Fitting an antibody to the heme response regulator HssR

The chemical problem at this site was to satisfy two kinds of surface at once. A helix of HssR, a response regulator from Bacillota, presented arginine and lysine side chains, which need water or polar partners. Beside it, strands and loops exposed a tryptophan and stretches of open backbone, which call for close packing and well-aimed hydrogen bonds. Nothing was measured in the lab: every structure and every outcome here was a computed prediction.

The target sequence was: MVKPFKLGELGARVEAHLRRENRGDSGSTAKFFDSLAINYDKRQVSYQDKEIPLTKKEFDIVELLTRNPGQVFDKERIYEVIWGYDGEGNSSIIVEHIRRIRKKFMEYTEKNYIETVWGIGYKWEN

The starting antibody Fv was: VH: EVQLVESGGGLVKPGGSLRLSCAASGFDFDDDALSWVRQTPEKRLEWVATIDLNPSKKYFPDSVQGRFTISRDNAKNSLYLQMNSLRAEDTAVYYCARRDGLTLDNRFDSWGQGTTVTVSS VL: DIVMTQTPLSLSVTPGQPASISCKSSQSLLLSNGKSFLNWYLQKPGQSPQLLIYLASKRASGVPDRFSGSGSGTDFTLKISRVEAEDVGVYYCLQMLSTKFTFGGGTKVEIK

This is the structural model for those sequences.
Amino acid sequence: MVKPFKLGELGARVEAHLRRENRGDSGSTAKFFDSLAINYDKRQVSYQDKEIPLTKKEFDIVELLTRNPGQVFDKERIYEVIWGYDGEGNSSIIVEHIRRIRKKFMEYTEKNYIETVWGIGYKWEN
Amino acid sequence: EVQLVESGGGLVKPGGSLRLSCAASGFDFDDDALSWVRQTPEKRLEWVATIDLNPSKKYFPDSVQGRFTISRDNAKNSLYLQMNSLRAEDTAVYYCARRDGLTLDNRFDSWGQGTTVTVSS
Amino acid sequence: DIVMTQTPLSLSVTPGQPASISCKSSQSLLLSNGKSFLNWYLQKPGQSPQLLIYLASKRASGVPDRFSGSGSGTDFTLKISRVEAEDVGVYYCLQMLSTKFTFGGGTKVEIK
Repeated sequence: MVKPFKLGELGARVEAHLRRENRGDSGSTAKFFDSLAINYDKRQVSYQDKEIPLTKKEFDIVELLTRNPGQVFDKERIYEVIWGYDGEGNSSIIVEHIRRIRKKFMEYTEKNYIETVWGIGYKWEN
Repeated sequence: EVQLVESGGGLVKPGGSLRLSCAASGFDFDDDALSWVRQTPEKRLEWVATIDLNPSKKYFPDSVQGRFTISRDNAKNSLYLQMNSLRAEDTAVYYCARRDGLTLDNRFDSWGQGTTVTVSS
Repeated sequence: DIVMTQTPLSLSVTPGQPASISCKSSQSLLLSNGKSFLNWYLQKPGQSPQLLIYLASKRASGVPDRFSGSGSGTDFTLKISRVEAEDVGVYYCLQMLSTKFTFGGGTKVEIK
């Protein structure tokens, strides 16, 4: 039986599954960091039950980081995982994407979830 | 166009207090880490405080820990250093310096002109 | 704290001749990714410090190619291939590996 899907939702589910398989992560459909909730199936981030609207790429970055809290990812690695090898851009766009994610989170909370590791990259602060 | 301007330096007696300010123009502080670096009369440079873009993350060397505090007001594009229990060895030119969060590079890419603090009887 | 030791304390150089400054750290500044968080600054007379080199060997924007940095881990060198009058000042190395940054003691460069 074919269920109606939005193409973005199907792609996100497949991508999340593949990441769990590749890293041995037991994988959850959601993670919680205090009042912040990441729903991987819905591709949705919320704070105190209010959705934080993220673009597709912004959510992909948040998913990468939240599935690996405390792990430092350099710009090149984040770019490679999210954009792949066939992109025309370069890893410098990661800085701007992180800035946008932080600004969106700051509309809902004063807590800083993404830590800058100066000269290296970013990690999710647990 | 990037400009950092320190102010609030002056002459103060040992045990006194002083508050330094650093005003930024030509850029937005929000994404930057900000630091104070001092230069002694002997021309030695000493880092004395950092506040991250996450303002709960503050760092100090042992020489000033407990005596100095650092804060930022991003709405005013301003950085502050509160210096208490001042000692003669705190006499220096105090610079503010930044690490640019838009490059992520781990370097002080901008410095102010400095403000002079003299601690003397 | 990471102690940074610079040598020599001063240099007197004939214009057009090379100069070399050493900086040694009490701990390795090398990260697992191969980078070393060692920077070089020049403070010209009457000016604030200005960045010359970061990541041990990368020149900052606008810095002439006569300046080069080398080294990794604990031993670092700044070289000026041909010293010019505008290169006069005090040179400092700075480690930024830890959150407690420490400078070398400085090397004063003068023209003979």

Residues are numbered sequentially along each chain, without an antibody numbering scheme, and those labelled heavy or light belong to the binder. In the starting model, heavy A33, D52, R99 and N106 surrounded target W118, while heavy L104 and the light chain's CDR-L1 met the target's G119 to Y122 stretch. A script chose the mutations, each time applying them to the best design so far.

Trial 1. After heavy L104→E in CDR-H3, the binder was predicted to bind about as before. Leucine had rested against target K75, G121 and Y122, with a backbone hydrogen bond to G119. Glutamate kept that bond and the contacts with G121 and Y122, formed a salt bridge with K75, and hydrogen-bonded to the backbone of G119 and I120. Contacts elsewhere were both gained and lost, so the new polar bonds may have only paid for burying a charge. Leucine stayed.

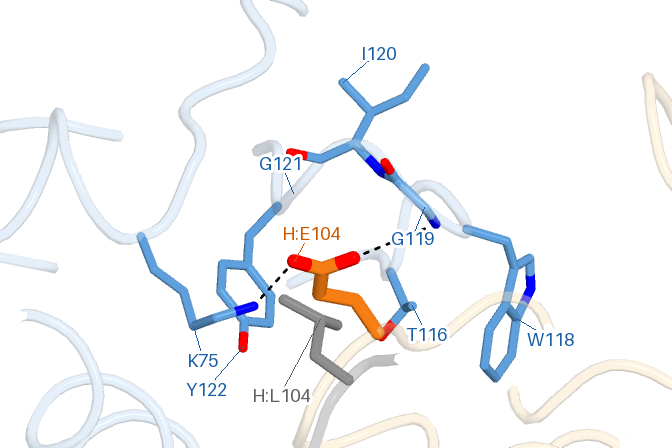
Heavy L104→E near target K75 and G119 to Y122, with the old side chain gray, the new one orange and target residues blue. Each close-up shows one of several predicted models, with close polar atoms joined by dashes; the text follows the consensus of the predictions, so the two can differ.

Trial 2. The interface after heavy A33→E in CDR-H1 was plausibly less stable in the model. Glutamate touched target W118, as alanine had, but the hydrogen bond from heavy D52 to W118 disappeared. A carboxylate with no salt-bridge partner probably suited this aromatic neighbourhood poorly, and the mutation was dropped.

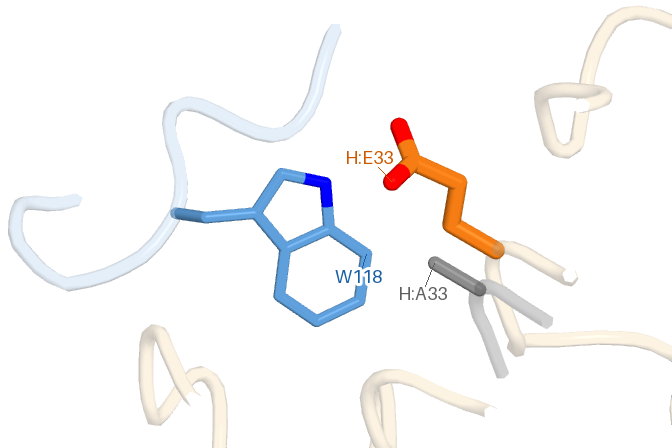
Heavy A33→E beside target W118.

Trial 3. Heavy L102→M in CDR-H3 sent predicted binding up relative to the best design so far. Leucine had only grazed target V95 and R99, whereas methionine settled against both. Its longer, unbranched side chain could presumably follow the helix surface, including the hydrocarbon stem of the arginine. This became the best design so far.

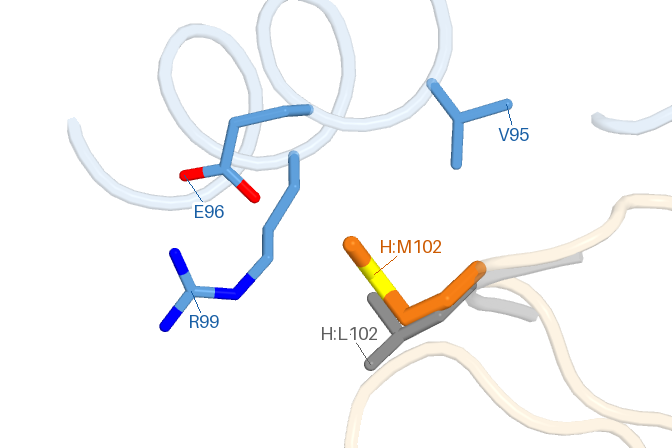
Heavy L102→M beside target V95, E96 and R99.

Trial 4. With heavy A33→W in place, the modelled target was engaged far worse than by the best design so far. Tryptophan added target T116 to alanine's contact with W118, and light F37 also came against W118. However, heavy D52 lost its hydrogen bond to W118, and heavy L104 lost touch with target K75 and G121. In this setting the large ring seemed to unsettle its neighbours, and it was not kept.

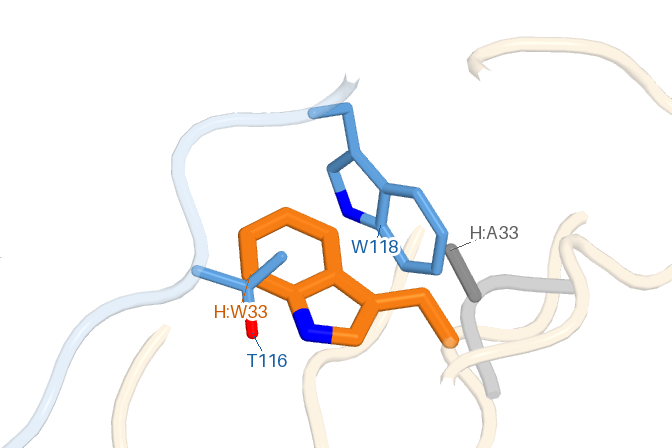
Heavy A33→W with target T116 and W118.

Trial 5. After heavy D52→Q, L53→H, D100→Y and T103→P, the binder was expected to bind far more loosely. In CDR-H2, heavy D52 had hydrogen-bonded to target W118 and heavy L53 had leaned on target R102, while the CDR-H3 residues had been peripheral. The variant could not be placed reliably, leaving no new contacts to read and no single mutation to blame. All were discarded.

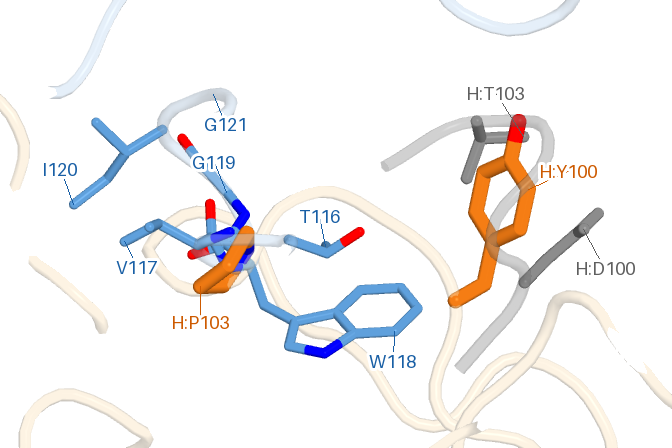
Heavy T103→P and D100→Y near target T116 to G121, with the variant laid onto the earlier design's pose.

Trial 6. The interface after heavy L104→V was predicted to be less stable. Valine preserved the backbone bond to target G119 and the contact with Y122, but gave up K75, T116 and G121, and light F37 lost target I120. Since glutamate had been tolerated here, reach probably mattered more than greasiness. Leucine again stayed.

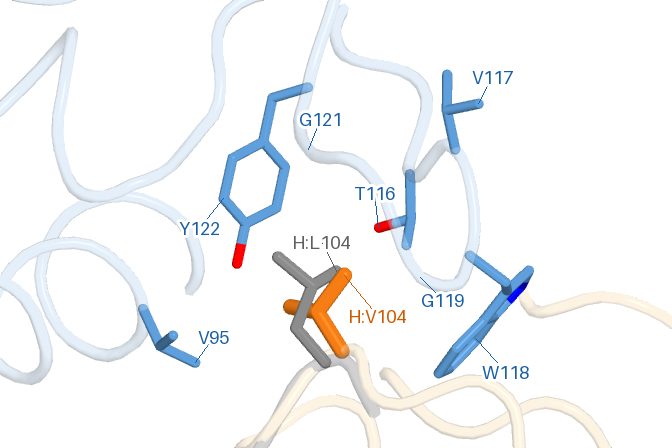
Heavy L104→V among target V95, T116 to G119, G121 and Y122.

Trial 7. Heavy D30→S, A33→W, N54→D and T103→S together raised predicted binding. The pose shifted, and heavy S30 hydrogen-bonded to target K103 in place of the old salt bridge, while heavy D31 gained a bridge to that lysine. Heavy W33 lay against target T116 and W118. Heavy D54 kept its predecessor's contact with target N112, bonded to its backbone and reached K111, whereas heavy S103 remained peripheral. Heavy D52 switched its hydrogen bond from target W118 to N112, and heavy L53 gained target M106, although heavy K57 lost its bridge to target E115. The tryptophan that had scored badly alone was thus accommodated, perhaps thanks to the shift, but no one mutation could take the credit. The whole set was carried forward.

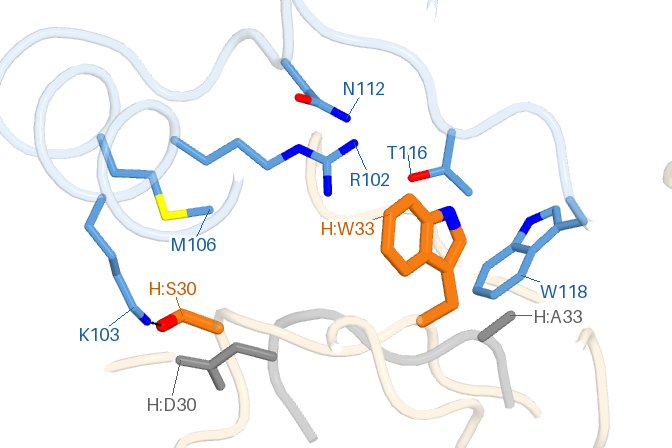
Heavy A33→W and D30→S with target R102, K103, M106, N112, T116 and W118.

Trial 8. With heavy R99→Q in CDR-H3, engagement of the target was computed to be far worse. Arginine had lain against target W118, which glutamine hardly reached. Heavy W33 also lost target T116, and heavy L53 lost N112. A long side chain ending in a flat cation suits an indole ring, and this one may have supported the surrounding loops too. Arginine was retained.

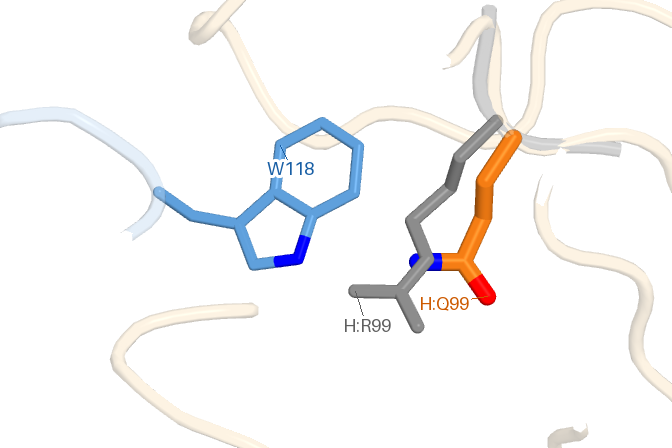
Heavy R99→Q next to target W118.

Trial 9. After heavy N106→P in CDR-H3, the binder would likely bind as before, according to the prediction. Proline contacted target W118 just as asparagine had, and light L31 traded target G119 for I120. The position apparently did not depend on its amide. The mutation was not adopted.

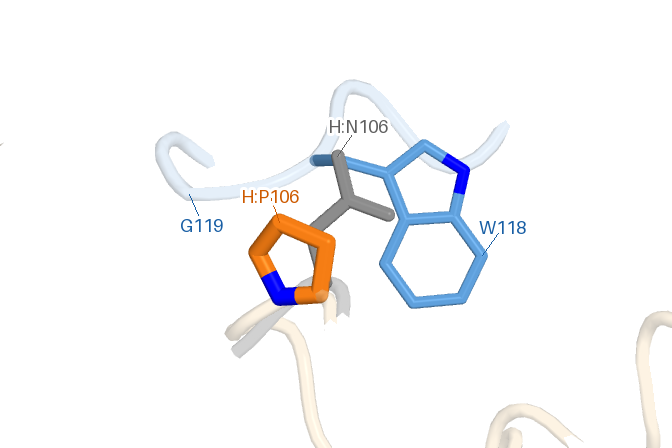
Heavy N106→P near target W118 and G119.

Trial 10. The modelled interface after light F37→L in CDR-L1 was plausibly more stable. Phenylalanine had pressed against target W118 and G119, which leucine merely brushed, while light L31 gained target I120. The smaller residue may have relieved crowding, though the contacts alone did not explain the gain. This became the best design so far.

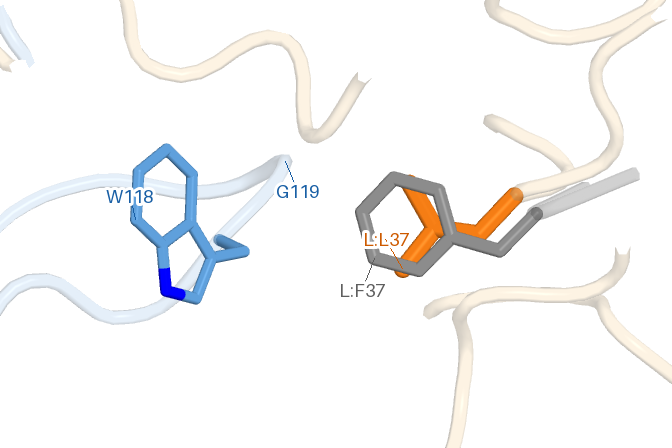
Light F37→L beside target W118 and G119.

Trial 11. Heavy G101→R in CDR-H3 sent predicted binding down. Glycine had skirted target V95 and R102, and arginine made only glancing contact with target V95, R99 and W118. Meanwhile heavy D54 lost target K111 and heavy L104 lost K75. A bulky cation may have been unwelcome beside the basic helix, or the loop may have needed glycine's flexibility. Glycine stayed.

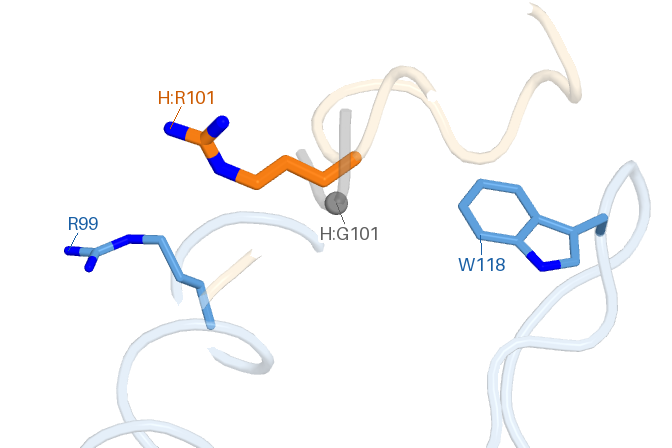
Heavy G101→R near target R99 and W118.

Trial 12. With heavy S30→T in CDR-H1, the target was predicted to be engaged about as well as before. Threonine kept serine's hydrogen bond to target K103 and added contact with M106, and heavy D28 gained a salt bridge to target R99. Those additions brought no clear benefit, suggesting that either small hydroxyl residue would serve. Serine remained.

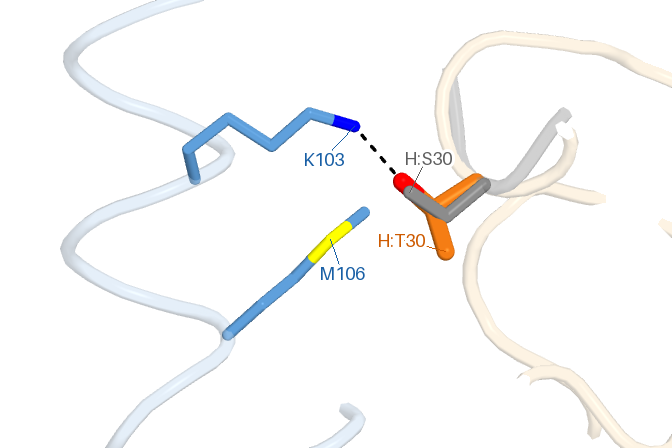
Heavy S30→T with target K103 and M106.

Trial 13. After heavy D28→Y, L53→R, D54→E and D100→I, the binder was expected to bind far more loosely. Heavy D28 had formed a salt bridge with target K103, heavy L53 had covered target R102, M106 and N112, and heavy D54 had met target K111 and N112, with heavy D100 at the margin. No trustworthy pose emerged. Removing an acid and adding an arginine near the basic helix could have hurt, but neither change was tested alone. The set was rejected.

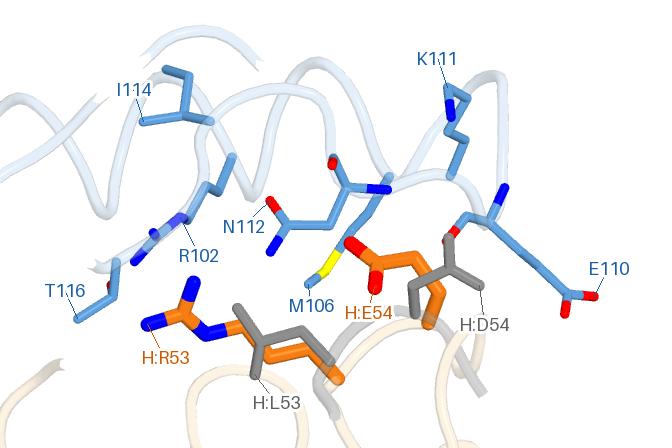
Heavy L53→R and D54→E near target R102, M106 and E110 to N112, with the variant laid onto the earlier design's pose.

Trial 14. The interface after heavy K57→H, R99→I and M102→K, along with light S32→M, was computed to be far less stable. The original heavy residues had respectively bridged to target E125, contacted W118 and rested on the helix at V95, E96 and R99. Light S32 had scarcely met target I120. The variant's placement was too uncertain to interpret, although losing the arginine fitted the result of trial 8. None was kept.

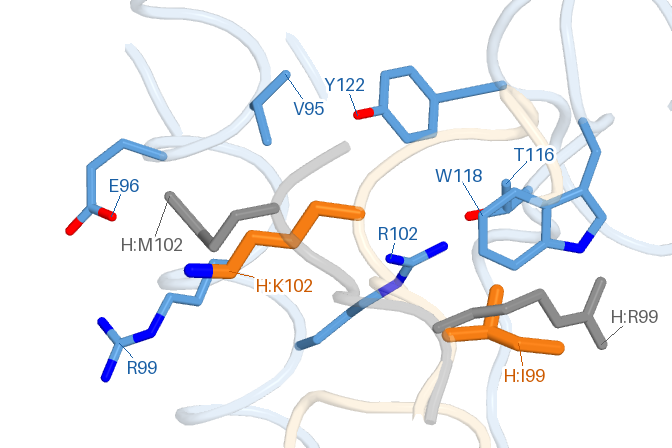
Heavy M102→K and R99→I near target V95, E96, R99, R102 and W118, with the variant laid onto the earlier design's pose.

Trial 15. Heavy W33→I, L53→A, P55→L and D105→Y brought predicted binding down sharply. Heavy W33 had covered target T116 and W118, heavy L53 had covered target R102, M106 and N112, and heavy P55 had touched target E110. Heavy D105 had made little contact. Shrinking the tryptophan and leucine may have removed useful packing, but without a dependable pose the cause stayed open. These mutations were dropped.

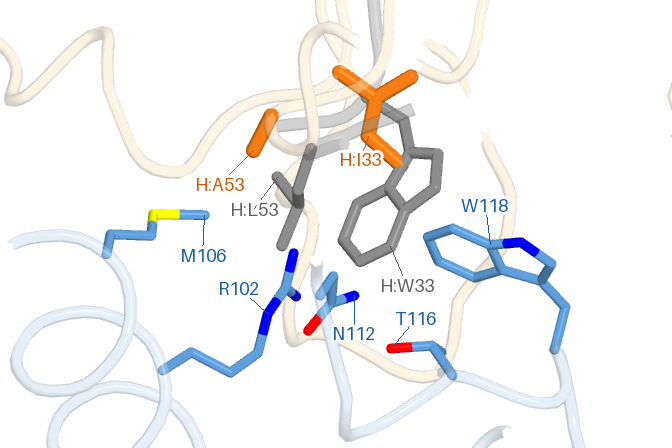
Heavy L53→A and W33→I with target R102, M106, N112, T116 and W118.

The best design overall came from trial 10 and carried heavy D30→S, A33→W, N54→D, L102→M and T103→S, plus light F37→L. Its interface was confidently modelled, and its predicted binding was far better than that of the starting design.

Its sequence was: VH: EVQLVESGGGLVKPGGSLRLSCAASGFDFSDDWLSWVRQTPEKRLEWVATIDLDPSKKYFPDSVQGRFTISRDNAKNSLYLQMNSLRAEDTAVYYCARRDGMSLDNRFDSWGQGTTVTVSS VL: DIVMTQTPLSLSVTPGQPASISCKSSQSLLLSNGKSLLNWYLQKPGQSPQLLIYLASKRASGVPDRFSGSGSGTDFTLKISRVEAEDVGVYYCLQMLSTKFTFGGGTKVEIK

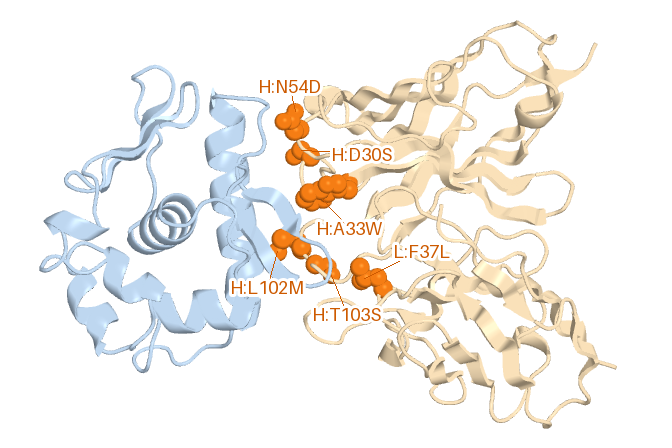
The final complex, with the target pale blue, the binder pale orange and side chains that differ from the start as orange spheres.

What, then, did the predictions favor against this target? At target W118, they favored arginine at heavy 99, either asparagine or proline at heavy 106, and leucine over phenylalanine at light 37. Tryptophan at heavy 33 was favored only alongside its companion mutations. Near target G119 and Y122, heavy 104 needed the reach of leucine or glutamate, both of which kept the backbone hydrogen bond.

Along the target helix, the predictions favored methionine at heavy 102 and glycine over arginine at heavy 101. The best model also met target R99 and K103 with acids at heavy 28 and 31 and a small hydroxyl at heavy 30, while heavy D52, L53 and D54 gathered around target N112 and heavy K57 paired with target E125, though none of these was shown individually to be essential. The changes to avoid were shortening heavy 99 or 104, putting an acid at heavy 33, and replacing several established contact residues at once.